# A two-helix minibinder against the proline loop of a Legionella response regulator

A proline stands out at this site. It follows a lysine in a short loop, and a second proline sits three residues further on, where the next helix begins. Together they offer a binder a firm, greasy surface with exposed backbone between its side chains. The target is a sensory histidine-kinase / response regulator from Legionella, and the sequence used may be only one domain of it. The binder is a 71-residue minibinder.

Structures and binding effects alike came from a structure prediction model's scoring of the interface; nothing here was measured.

Target sequence: MSHSQLLIVEDDFVCQHIYLSLLNEYQPVLAATAAEALDCLSRQPFHCILLDLGLPDKPGEELLPLIRSNPLNGNTPVIVISAHVDEVLGQQCLSLGANHIYTKPLLPAMLRRMVENVLVH

Starting binder sequence: HEESREENLKEYEKEIRELFKEFFEKADKLEEKLENGEDDEEVYKEWLEIWRKLVKEFKEIYKEFKRKQKQ

Computed backbone of the complex, before any changes:
Amino acid sequence: MSHSQLLIVEDDFVCQHIYLSLLNEYQPVLAATAAEALDCLSRQPFHCILLDLGLPDKPGEELLPLIRSNPLNGNTPVIVISAHVDEVLGQQCLSLGANHIYTKPLLPAMLRRMVENVLVH
Amino acid sequence: HEESREENLKEYEKEIRELFKEFFEKADKLEEKLENGEDDEEVYKEWLEIWRKLVKEFKEIYKEFKRKQKQ
């Protein structure tokens, strides 16, 4: 039986609570800052990363090249979820290695389907 | 008083659990509206209002919890 591990990079406690409640079965690890996310990425591989761009210590899109060069997570699927994604920022994230980009807030059923689709495949 | 603080924490956790239960129930109803072919823009507008209410109520519950913990 395969084991799925999710990294959630999100500093907002309402969003954290929603994600943890909804996605608990995927054994999520939570990072509230870019620094914490990089530490988590250095310690283990993940099957999927949910990335918020509005992090308190640096813009979250700056994590994308670091994830792609990470020896444990270079190929890990990244779903970007952000309150403020325009066409320019969205294309930038895709070019930097994001796999999917969505605008907050997402309906819970949609978020669950997105994560399930990534983890199944 | 540690016993009072522990009781306030349990009540806070219960209030938060009930708040998110209601939120997920409303989200499920909006998903059903989309499946039934209702206008996407109207459903999304209703979704944003539900989201805004969740954030406001969460903050009010948290503020009251903090107030009780000081006493």

The first proline is the target's P105, the second P108, with L106 and L107 between them. Beside this loop lies a target helix carrying F13, V14, C15, H17, I18 and S21. In the starting model, the binder's helix 1 set F20, F23, F24, A27 and E31 against I18, P108 and their neighbors. Its helix 2 ran W47, L48, W51, L54, V55 and F58 from the loop to F13. Each trial below changed one binder residue in the best design so far, called the reference.

## The proline loop

Trial 1 tested W47→V. W47, in the binder's helix 2, lay across P105, L106, L107 and P108 of the target and hydrogen-bonded to the backbone of P105. The edit was predicted to leave affinity about level, so the starting design stayed the reference. V47 touched only P105 and L107. Valine is smaller but still hydrophobic, which may be why the loop tolerated it.

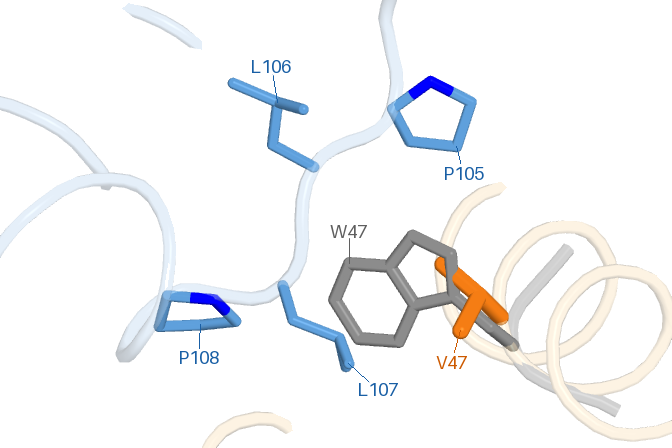
W47→V in close-up, with the old side chain gray, the new one orange, and target residues P105, L106, L107 and P108 blue. Throughout, dashed lines are the polar contacts of just the one model drawn; the text goes by what most predictions agree on, which may be fewer bonds.

Trial 2 tested W51→Y, one helical turn further along helix 2. W51 packed against the target's C15, I18 and P105. The edited design came out ahead in the prediction and became the reference. Yet Y51 kept only P105, and the binder's F23 lost its contact with P108. The contacts do not explain the gain; tyrosine is a smaller aromatic with a polar hydroxyl, but which feature mattered is unclear.

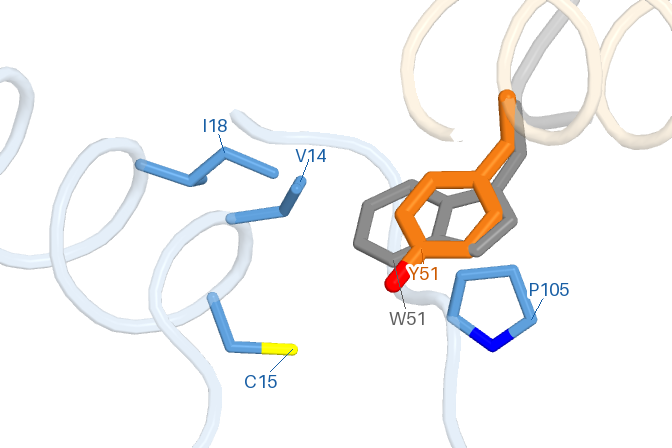
W51→Y in close-up, with target residues V14, C15, I18 and P105.

## Helix 1 at H17 and I18, and the far end of helix 2

Trial 3 tested F20→W. F20, in the binder's helix 1, packed against V14, H17 and I18 of the target. The edited design was expected to be a weaker binder, and the reference stood. The model could not place W20 with any certainty. Tryptophan's extra bulk was perhaps hard to accommodate here.

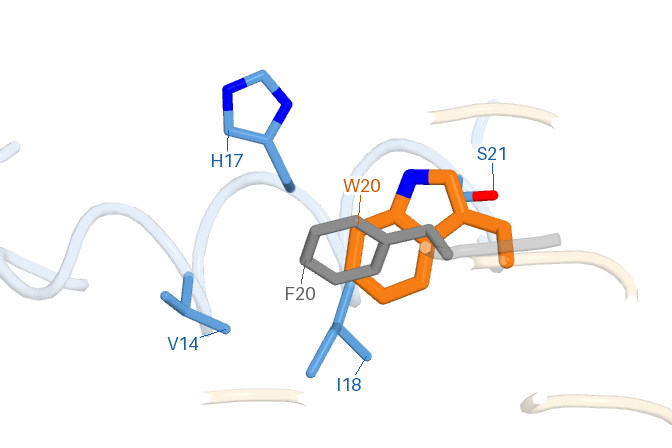
F20→W in close-up, with target residues V14, H17, I18 and S21.

Trial 4 tested Y62→F, near the far end of helix 2. Y62 had no lasting contact with the target, although F13 was the nearest part of the surface. Predicted affinity hardly moved, and the reference was kept. F62 made no lasting contact either, so removing the hydroxyl probably took away nothing the interface relied on.

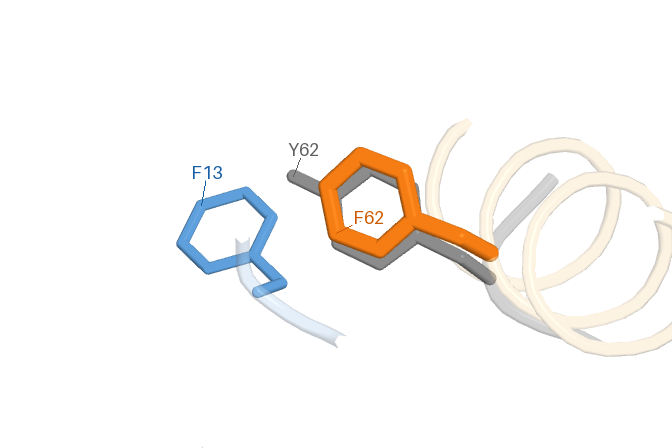
Y62→F in close-up, with target residue F13.

Trial 5 returned to the same helix 1 position with F20→L. The phenylalanine still packed against V14, H17 and I18. Predicted affinity rose by a large margin, and the edited design became the reference. L20 made only light contact with H17, I18 and S21. Nearby, F23 regained P108 while L54 lost V14. Contact alone would not have forecast so large a gain; a smaller hydrophobic side chain may simply fit more easily, in keeping with the poorer showing of tryptophan.

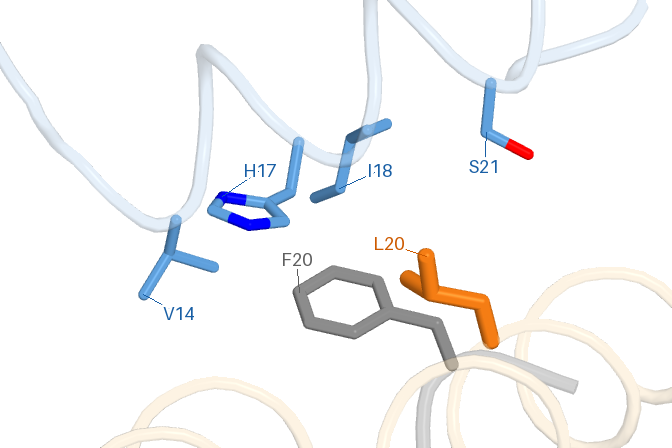
F20→L in close-up, with target residues V14, H17, I18 and S21.

## Around P105 and P108

Trial 6 tested W47→R. The tryptophan still covered P105 through P108 and held its hydrogen bond to the backbone of P105. The edit was expected to reduce affinity sharply, and the reference stayed in place. R47 kept that hydrogen bond but packed only against L107. A charged side chain probably suits this greasy loop poorly, and the surviving hydrogen bond did not make up for it.

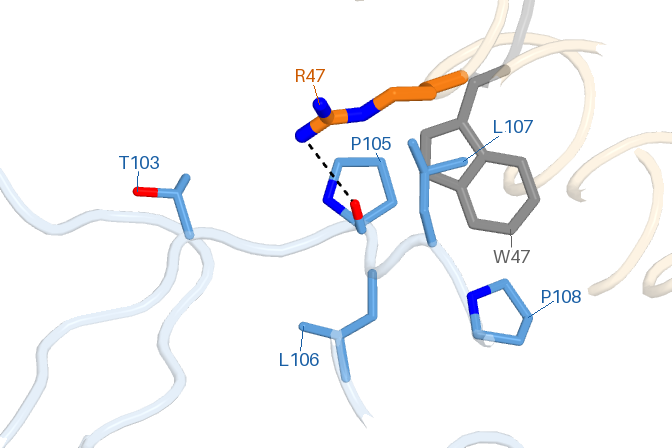
W47→R in close-up, with target residues T103, P105, L106, L107 and P108.

Trial 7 tested A27→Y. A27, in helix 1, rested its small side chain against the target's P108. The edited design fell far behind in the prediction, and the reference was unchanged. Y27 itself gained contacts, packing on P108 and A109 and hydrogen-bonding to the backbone of A109. Y44 and Y51 also picked up contacts, with the P105 backbone and I18 respectively. But F23 and F24 both lost P108, and E31 lost its packing on A109. The large ring likely displaced its neighbors.

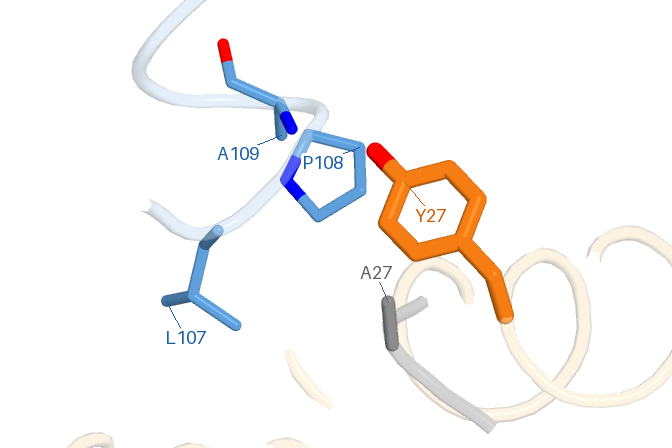
A27→Y in close-up, with target residues L107, P108 and A109.

Trial 8 tested W47→F. The tryptophan's contacts were as before: all four residues from P105 to P108, plus the hydrogen bond to the P105 backbone. The edited design was expected to be a stronger binder, by a clear step, and became the reference. F47 still packed on all four residues but gave up the hydrogen bond. Y44 now made one to the same backbone, and L20 packed on I18. Phenylalanine seems to supply the hydrophobic, aromatic cover this loop accepts with less bulk than tryptophan.

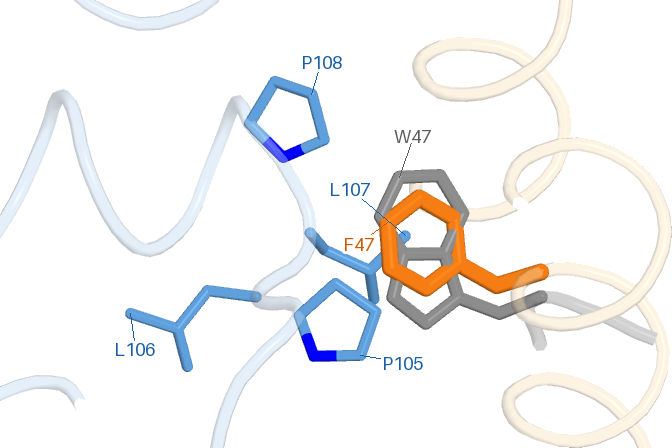
W47→F in close-up, with target residues P105, L106, L107 and P108.

Trial 9 tested D28→R on helix 1. D28 had no lasting contact with the target. The edit came out neither ahead nor behind in the prediction, and the reference held. R28 found no steady partner. The neighboring E31 exchanged its salt bridge with the target's R113 for packing on L107 and a hydrogen bond to the backbone of A109. Reversing the charge at 28 probably mattered little because neither side chain engaged the target.

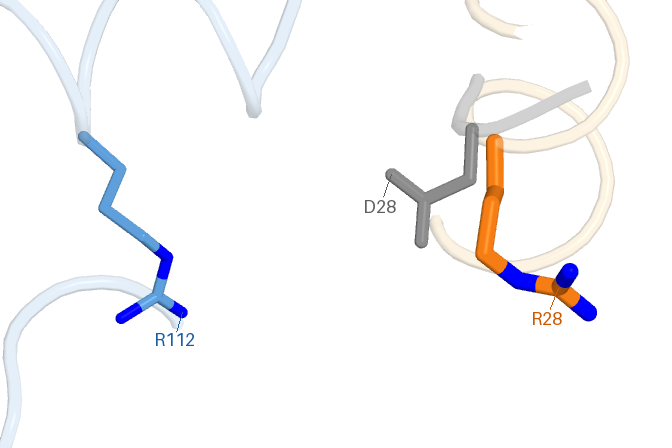
D28→R in close-up, with target residue R112.

Trial 10 tested A27→G, with the alanine still packed on P108. Predicted affinity was essentially unchanged, and the reference remained. G27 only grazed L107 and P108, while L30 gained packing on L107. The position appears to tolerate losing a methyl group far better than gaining a large ring.

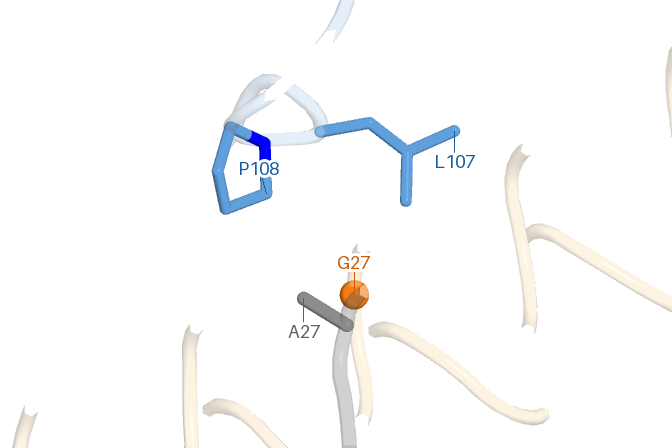
A27→G in close-up, with target residues L107 and P108.

## The patch formed by F13, V14 and H17

Trial 11 tested F58→E. F58, in the later part of helix 2, packed against the target's F13, V14 and H17. The edit was expected to reduce affinity severely, and the reference stood. E58 kept only V14, though I16 on helix 1 gained packing on H17. A negative charge is probably a poor replacement for an aromatic ring on a largely hydrophobic patch.

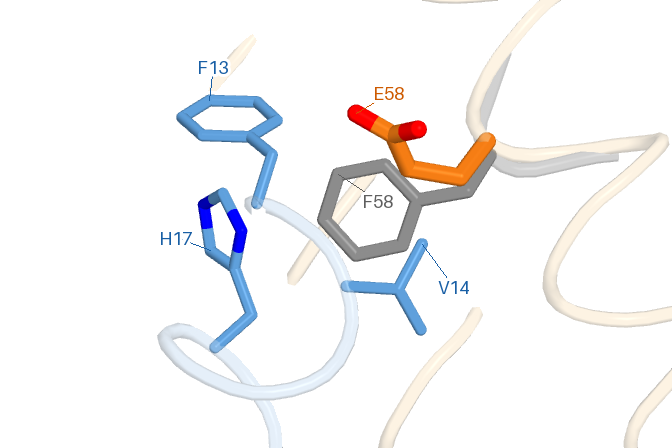
F58→E in close-up, with target residues F13, V14 and H17.

Trial 12 tested L54→A, one turn earlier on helix 2. L54 packed on the target's I18. The edited design was expected to bind about as well as the reference, which was retained. A54 had no lasting contact, and L20 also lost I18. The predicted interface evidently did not depend heavily on either contact, though the model gives no clear reason why.

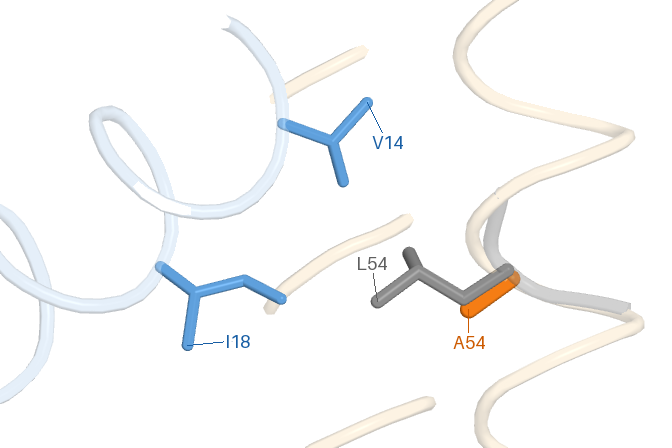
L54→A in close-up, with target residues V14 and I18.

Trial 13 tested I16→V on helix 1, where the isoleucine only brushed H17. The prediction showed no meaningful difference, and the reference was kept. V16 packed on H17 somewhat more firmly. Exchanging one small hydrophobic side chain for another was probably too mild a change to register.

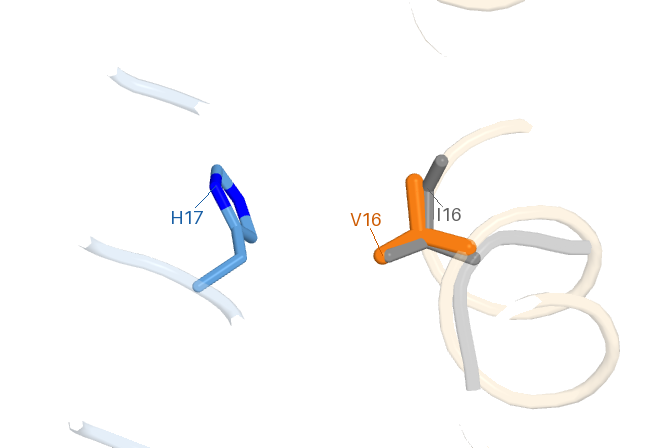
I16→V in close-up, with target residue H17.

Trial 14 tested F58→N, again replacing the phenylalanine that packed on F13, V14 and H17. Predicted affinity fell steeply, and the reference did not change. N58 still reached F13 and V14, and Y12 gained packing on F13. Even so, a small polar side chain likely could not replace the ring's hydrophobic surface.

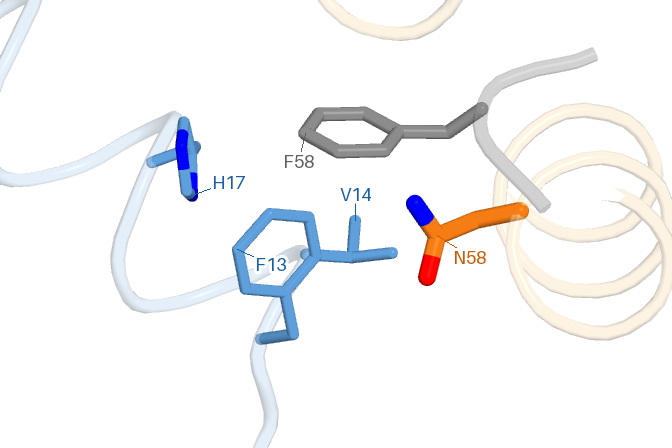
F58→N in close-up, with target residues F13, V14 and H17.

Trial 15 tested F58→K, at the same position and against the same three target residues. The edited design came out far behind in the prediction, so the reference stayed. The model found no reliable placement for K58. A positively charged side chain has little to gain from this hydrophobic patch, which may explain the loss.

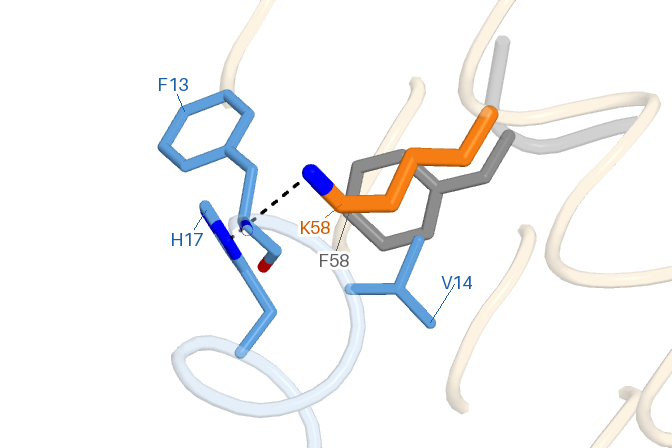
F58→K in close-up, with target residues F13, V14 and H17.

## The charged positions of helix 1

Trial 16 tested E22→D. E22 had no lasting contact with the target. Predicted affinity stayed level, as did the reference. D22 made no contact either; the charge was the same and the side chain only slightly shorter, so little change would be expected.

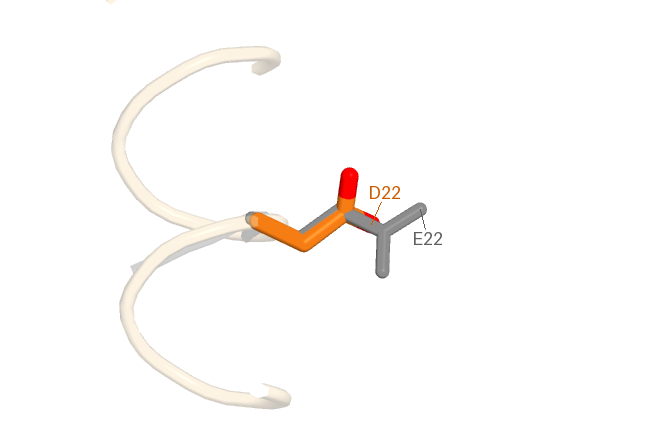
E22→D in close-up, with no target residue close enough to be drawn.

Trial 17 tested E31→R. E31 packed on the target's A109 and formed a salt bridge with R113. The edit was expected neither to enhance nor to reduce affinity noticeably, and the reference was carried through. R31 kept the packing on A109 but lost the salt bridge, as two positive charges cannot form one. That bridge apparently contributed little to the prediction.

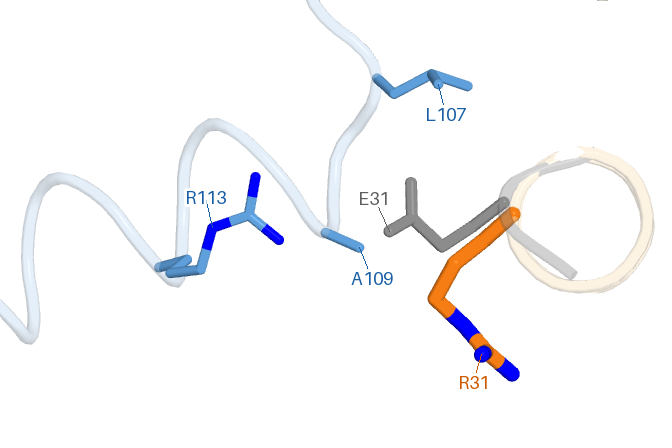
E31→R in close-up, with target residues L107, A109 and R113.

## The whole interface

The best design carried W51→Y, F20→L and W47→F, and was predicted to bind far better than the starting design, with a confidently modelled interface.

Final binder sequence: HEESREENLKEYEKEIRELLKEFFEKADKLEEKLENGEDDEEVYKEFLEIYRKLVKEFKEIYKEFKRKQKQ

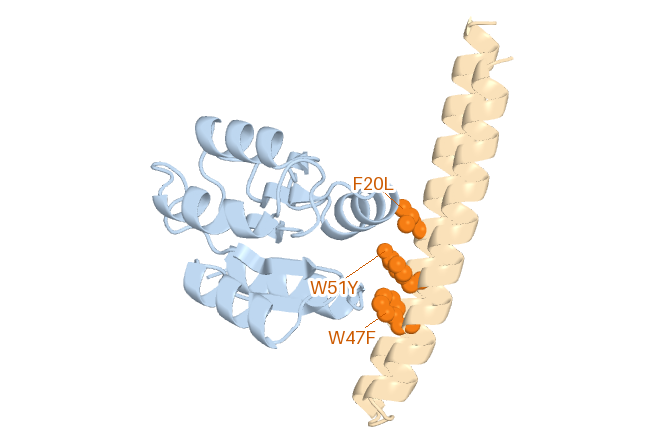
The whole final complex, with the target pale blue, the binder pale orange, and the side chains that differ from the start shown as orange spheres.

## What this target wants from a binder

The predictions favor a hydrophobic binder surface running from the proline loop to F13. At position 47, facing P105 to P108, phenylalanine did best, tryptophan and valine were comparable in the starting design, and arginine was strongly disfavored. At 51, tyrosine was preferred to tryptophan, for reasons the contacts leave open. At 20, beside H17 and I18, leucine outranked phenylalanine, which outranked tryptophan, so modest size is the better guess.

Position 58 needs the most care. Phenylalanine covers F13, V14 and H17, and acidic, basic and neutral polar replacements were all predicted to be very costly. Other hydrophobic side chains were not tried there. Position 27, against P108, should stay small: alanine and glycine were equivalent, while tyrosine cost a great deal despite its added contacts.

Elsewhere the predictions leave more freedom. Alanine was tolerated at 54, and the salt bridge from E31 to R113 could be lost without a noticeable penalty. F23, F24, Y44 and L48 also touch the target in the final model, but they were never varied, so their importance remains untested. The broader lesson is that counting contacts is not enough: the predictions favor side chains of suitable size and polarity over those that merely reach more of the target.